The target is a Rieske domain-containing protein from Caldimicrobium, possibly just one domain of it. The site is mostly loops, rich in charged side chains, with a few strand residues alongside. The binder is a nanobody, numbered sequentially rather than by an antibody scheme. All structures and binding effects here are predicted, not measured.

Target sequence: MKRRDFLKFLGFFSIGFFGFLGLQNLAYLSRPAPKKIFLSKSDLEKIKTLYLGEDFILVKKEIGYLSFSRRCPHLGCKLNFDPERELIVCPCHQSKFTLQGKFLEGPAKKDLRKIPSKLKDEGLEVELT

Starting nanobody, the first running best: QVQLVESGGGLVQSGDSLRLSCTASGRSFKILVMGWYRQAPGKRRELVADITINGGTNYADSVKGRFTISRDNTKDTVYLQMNSLKPEDTAVYYCNAEYLRSPDDYWGKGTQVTVSS

Predicted starting complex, target first:
Amino acid sequence: MKRRDFLKFLGFFSIGFFGFLGLQNLAYLSRPAPKKIFLSKSDLEKIKTLYLGEDFILVKKEIGYLSFSRRCPHLGCKLNFDPERELIVCPCHQSKFTLQGKFLEGPAKKDLRKIPSKLKDEGLEVELT
Amino acid sequence: QVQLVESGGGLVQSGDSLRLSCTASGRSFKILVMGWYRQAPGKRRELVADITINGGTNYADSVKGRFTISRDNTKDTVYLQMNSLKPEDTAVYYCNAEYLRSPDDYWGKGTQVTVSS
């Protein structure tokens, strides 16, 4: 290998390496920022059993609240609520979960992903991640 | 009113076996999940094992291969067979139940398991 060809080879790897790092940085920077949703006291008082948000499920407990991702752990379908059975269900492949997010049956085979929430004096803050 | 009554705890030596049982009463709805948790002094309560109404089981890594959970749905009773006990298994063991139509779970009062070396 001639010295000139070796230097060209090194330059090619340097360009490819920085291009790769740039793509990784762009992918990281393009990730959605964590989104915070706030529910006022009046919103919370309307909840009897659970609330279906766009991307989260909020379950009312005797003390406080429990929140989950509304995305089924199988393939990410939006979860629904079966009011007759009081189960959280996936409409795509019929996975079923308890009100506490426990997997019962179906192809998901995983519990619902819990989402952070903080009860404050003025309401509840849910952090979508 | 729901009651969960544990039994089978005690003082044993390392390598011994114990069998815990817990019977739930006071509510006619199906119990979707029953399980065992434990808490050692100064530590947080941790899941040991649970079992769904359909027989699906889950175990903590620290007890896999040594402990076996089972349930009898006709008696609303959950069992924990604990083999090859170690001093590290010393804790208060709590029964837990998740009922259909309840967003809250229920807890027993706990039973002490003490494993001496």

At the start, the nanobody's CDR1 and CDR2 lie against target T98, K102, L104 and E105, while CDR3 reaches across K60 to E62, E86 and T98 to Q100. Every mutation below is in the binder.

## An isomer in CDR1

What does L32I do? The design is predicted to bind more weakly. L32 rests against target T98 and L104, whereas the isoleucine version cannot be placed reliably. Isoleucine branches closer to the backbone, so shape may matter here as well as hydrophobicity. L32 stays.

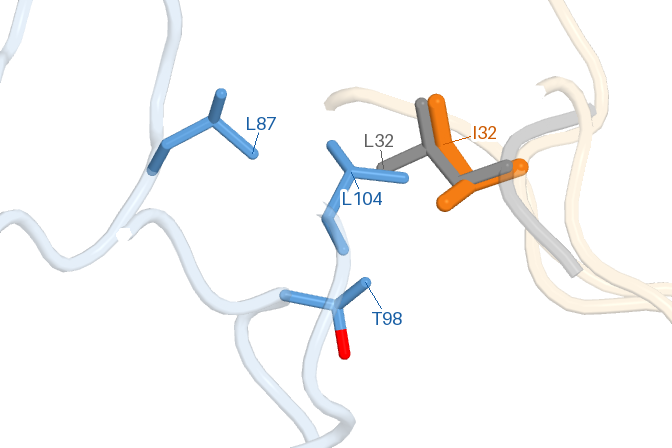
L32I near target L87, T98 and L104, with the old side chain gray, the new one orange and target residues blue. Only one of the repeated predictions is pictured each time, with dashes for its possible hydrogen bonds; only those that persist from model to model count as bonds in the text.

## CDR1 and CDR2 together

What if L32I comes with D50E? Predicted affinity is much lower, and the complex is too uncertain to read. D50 in CDR2 forms a salt bridge with target K102, which a longer acid might misalign, though D50E is not tested alone. Neither mutation is kept.

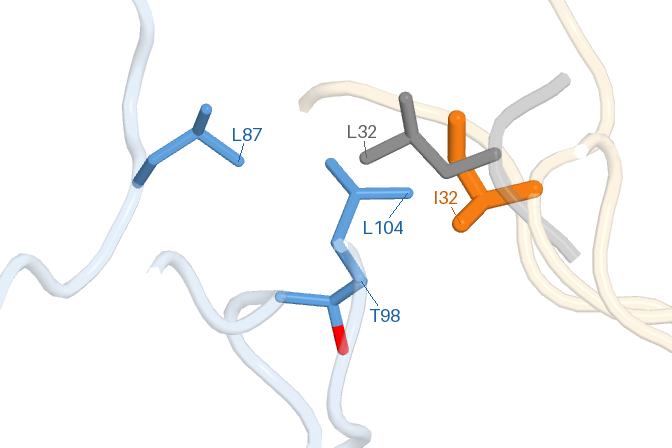
L32I beside target L87, T98 and L104.

## A shorter acid and an arginine

How do E98D and P103R fare in CDR3? The pair is predicted to bind more tightly and becomes the running best. D98 keeps the hydrogen bond to target T98 and the contact with Q100, and now also nestles against T98. P103 lay against target K60 and L99. R103 gives up L99 but reaches T49 and hydrogen-bonds to the K48 backbone, retaining the K60 contact and the backbone bond to Q100. Binder R101 also gains a hydrogen bond to the target's E84 backbone. Either mutation could be responsible.

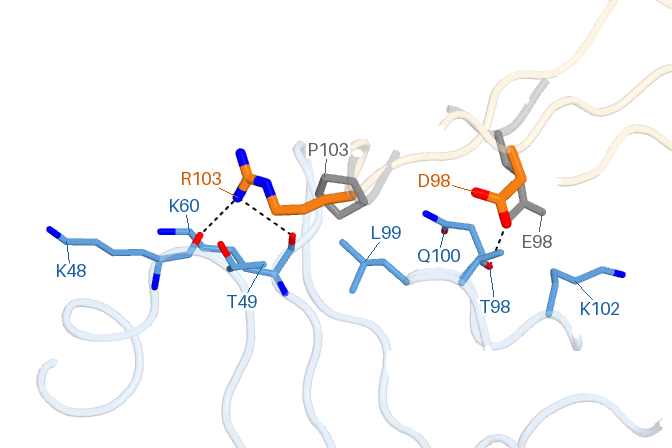
E98D and P103R among target K48, T49, K60, T98, Q100 and K102.

## Isoleucine and serine

What follows from L32I with D98S? Predicted binding is much weaker, with no dependable arrangement of the two chains. Both positions contact target T98, and serine may be too short to replace the aspartate's hydrogen bond, but L32I confounds that reading. The running best stands.

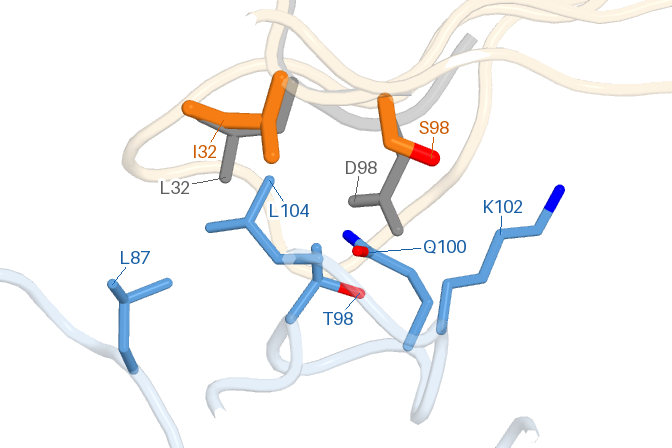
L32I and D98S near target T98, Q100 and L104.

## Leucine at binder position 98

And D98L alone? Predicted affinity is far lower, and the model cannot settle on a complex. Leucine resembles aspartate in outline, but its side chain cannot hydrogen-bond to target T98, which suggests this spot needs polarity. D98 stays.

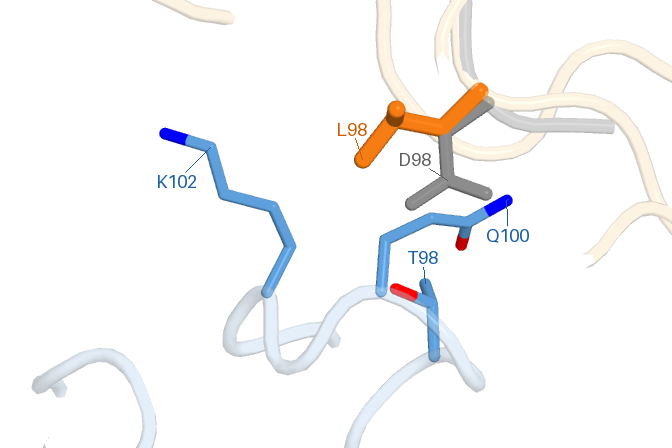
D98L beside target T98, Q100 and K102.

## From acids to amides

What happens with D50N and D98N? The design is predicted to bind much more weakly, its placement unresolved. D50 pairs with target K102, though it is also near the like-charged D111, and D98 bonds to T98. Amides can still hydrogen-bond, so losing negative charge may be the cost, at either position or both. Both aspartates remain.

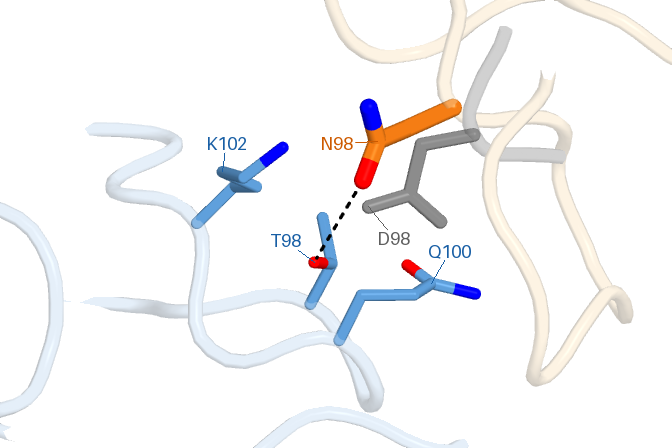
D98N beside target T98, Q100 and K102.

## The end of CDR3

What about D104Y with D105S? Predicted affinity is much lower, and no trustworthy structure emerges. In the running best, both aspartates form salt bridges with target K61. D104 also hydrogen-bonds to the E62 backbone, and D105 touches Q100. Neutral replacements plausibly leave K61 without a partner, and they are dropped.

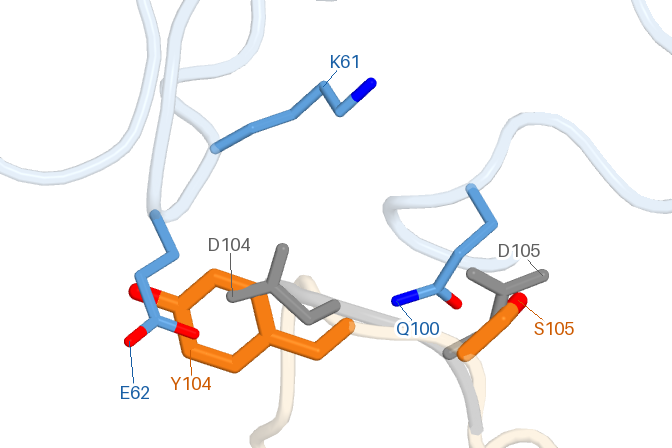
D104Y and D105S near target K61, E62 and Q100.

## Valine and glutamate

How does T52V with S102E compare? It is predicted to bind more weakly and is set aside. In CDR2, V52 leans on target L104 as threonine did. In CDR3, E102 only grazes L99 and Q100, as serine did. These contacts do not explain the decline.

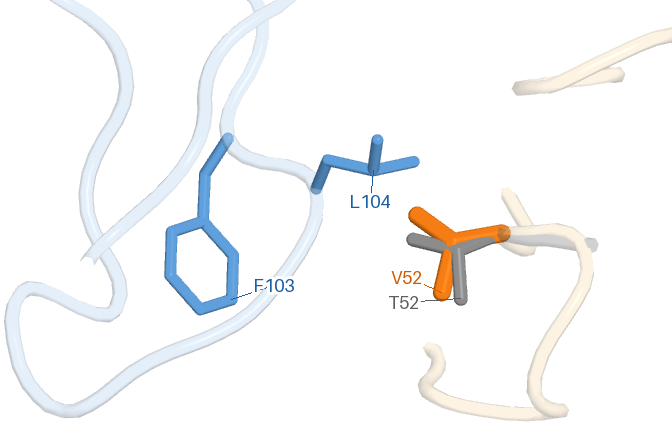
T52V beside target F103 and L104.

## Asparagine and leucine

What comes of D50N with R101L? Predicted binding is far weaker, and the binding geometry is uncertain. R101 forms a salt bridge with target E86 and a hydrogen bond to the E84 backbone, neither possible for a leucine side chain. D50N also removes the charge facing target K102, so the blame cannot be assigned. Neither is carried forward.

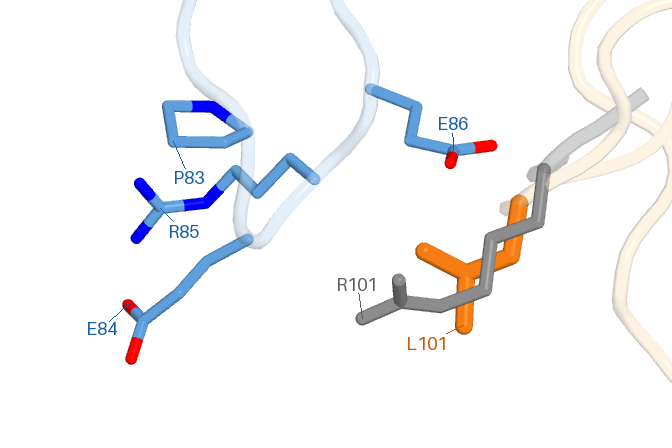
R101L near target E84, R85 and E86.

## One more methylene

What does D104E change? Predicted affinity is higher, making this the running best. Like aspartate, E104 pairs with target K61 and bonds to the E62 backbone, despite E62's like charge.

The differences lie elsewhere. Binder N96 gains a hydrogen bond to target K102 as D50 loses its salt bridge there. R103 trades its bond to the K48 backbone for contact with V59 and a backbone bond to K61. The longer acid may let CDR3 settle differently while keeping its own partners.

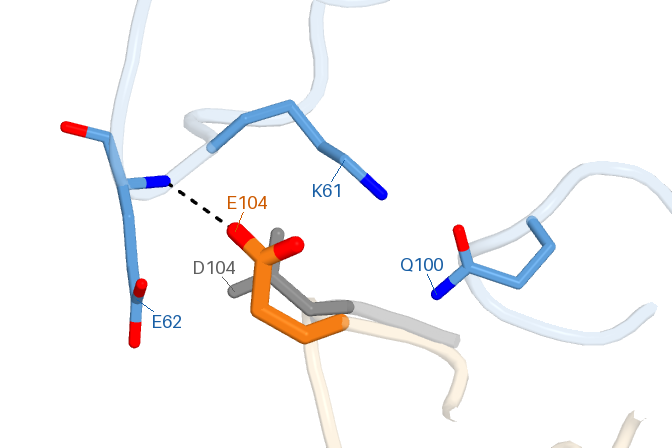
D104E beside target K61, E62 and Q100.

## Two nonpolar side chains

What if T52F accompanies D98L? The design is predicted to bind much more weakly, and its position on the target is unclear. Phenylalanine adds bulk where T52 meets target L104, but D98L, which removes the bond to T98, could account for the loss by itself. Both are discarded.

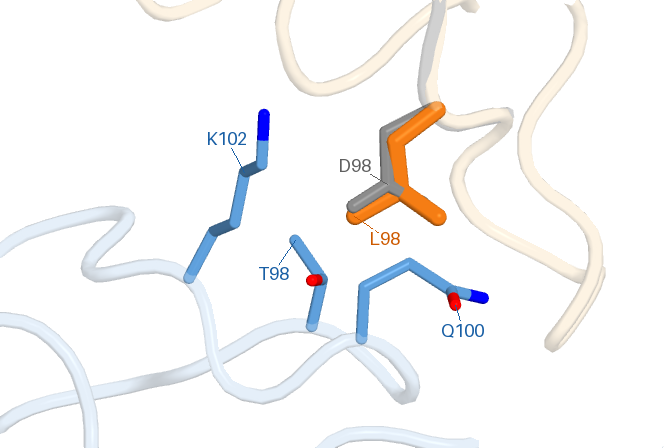
D98L near target T98, Q100 and K102, with the variant laid onto the earlier design's pose.

## Histidine and glutamate

How do R103H and D105E fare? Predicted affinity is far lower, without a credible model of the complex. R103 touches target T49 and V59 and bonds to the K60 backbone, a span histidine may not cover. A longer acid could also disturb the contact of D105 with target Q100. The running best is unchanged.

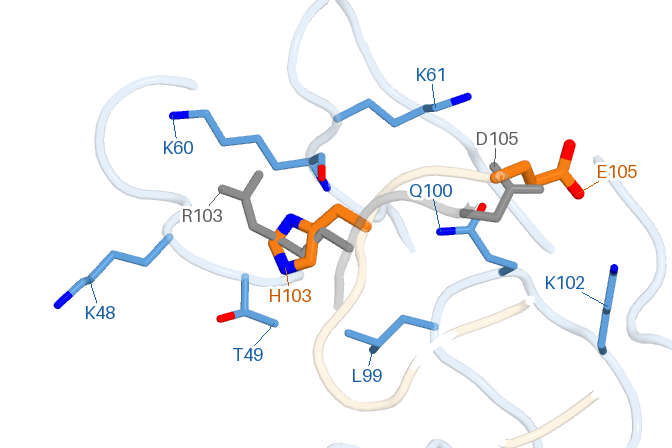
R103H and D105E near target T49, K60, K61 and Q100.

## Asparagine at binder position 101

What does R101N do alone? It is predicted to bind much more weakly. The salt bridge to target E86 and the bond to the E84 backbone disappear, leaving N101 just brushing R85 and E86. Binder R103 also loses its bond to the K60 backbone. Reach, positive charge or both seem important, and R101N is dropped.

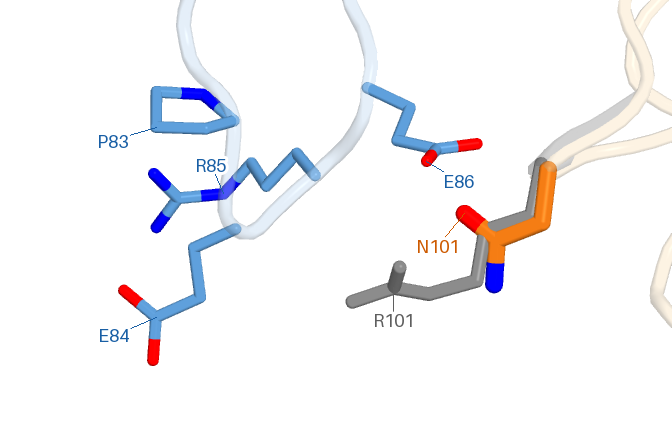
R101N near target E84, R85 and E86.

## Neighbors in CDR3

And L100E with R101K? The pair is predicted to bind more tightly and becomes the running best. L100 scarcely met target R85, and E100 has no consistent partner. K101 lies along target R85 and E86, long and positive like arginine but without its salt bridge or hydrogen bond. Binder D98 gains a hydrogen bond to target Q100, while R103 loses its V59 contact and backbone bond to Q100. This mixed exchange does not clearly explain the gain or credit either mutation.

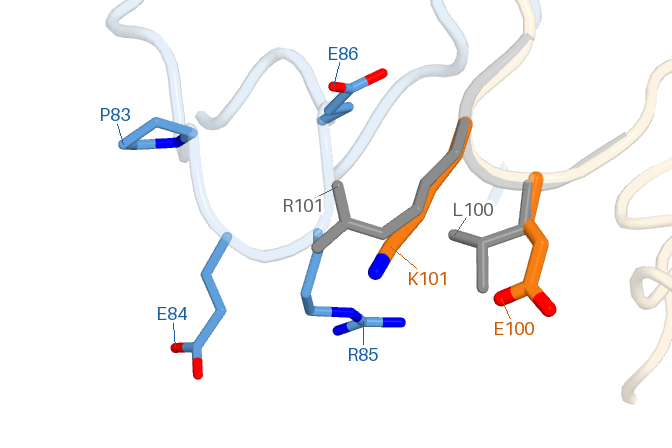
L100E and R101K near target E84, R85 and E86.

## Tyrosine and valine

What results from T52Y with R103V? Predicted affinity is much lower, so neither is kept. Y52 contacts target F103 instead of L104. V103 touches V59 and K60 and makes backbone bonds to K61 and Q100, but loses arginine's T49 contact and bond to the K60 backbone. Binder D98 also loses its bond to Q100. Extra bulk at 52 or shorter reach at 103 could be the cause.

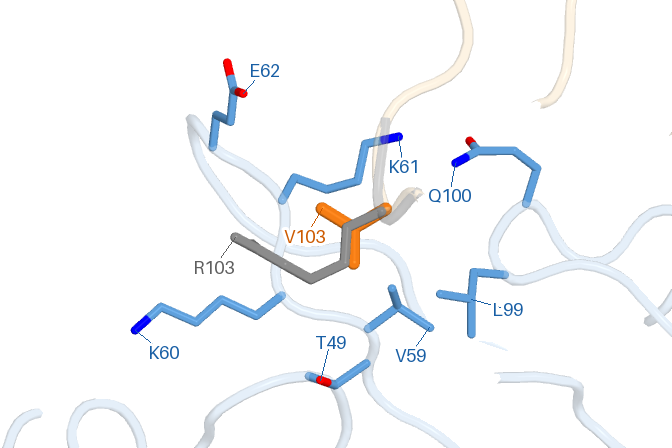
R103V among target T49, V59, K60, K61 and Q100.

## What the target wants

The overall best design carries E98D, L100E, R101K, P103R and D104E. It is predicted to bind far more tightly than the start, with a confidently modelled interface.

Final nanobody: QVQLVESGGGLVQSGDSLRLSCTASGRSFKILVMGWYRQAPGKRRELVADITINGGTNYADSVKGRFTISRDNTKDTVYLQMNSLKPEDTAVYYCNADYEKSREDYWGKGTQVTVSS

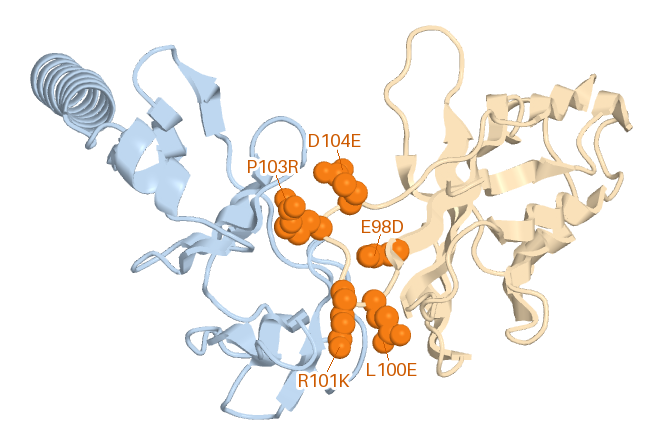
The final complex, with the target pale blue, the binder pale orange and side chains that differ from the start as orange spheres.

The predictions favor a largely polar CDR3: aspartate at 98 to hydrogen-bond with target T98 and Q100, a long basic residue at 101 beside R85 and E86, and glutamate at 104 to pair with K61. The best design also has R103 reaching target T49 and the K60 backbone, and D105 against Q100, though neither position was varied alone. Binder L32 and T52 cover target L104, while V33, framework Y37 and N96 surround K102.

The clearest things to avoid in these predictions are isoleucine at 32, leucine at 98 and asparagine at 101. Aromatics at 52, replacing D50, shortening R103 and neutralizing 104 and 105 also look unfavorable, but that evidence comes only from combined mutations.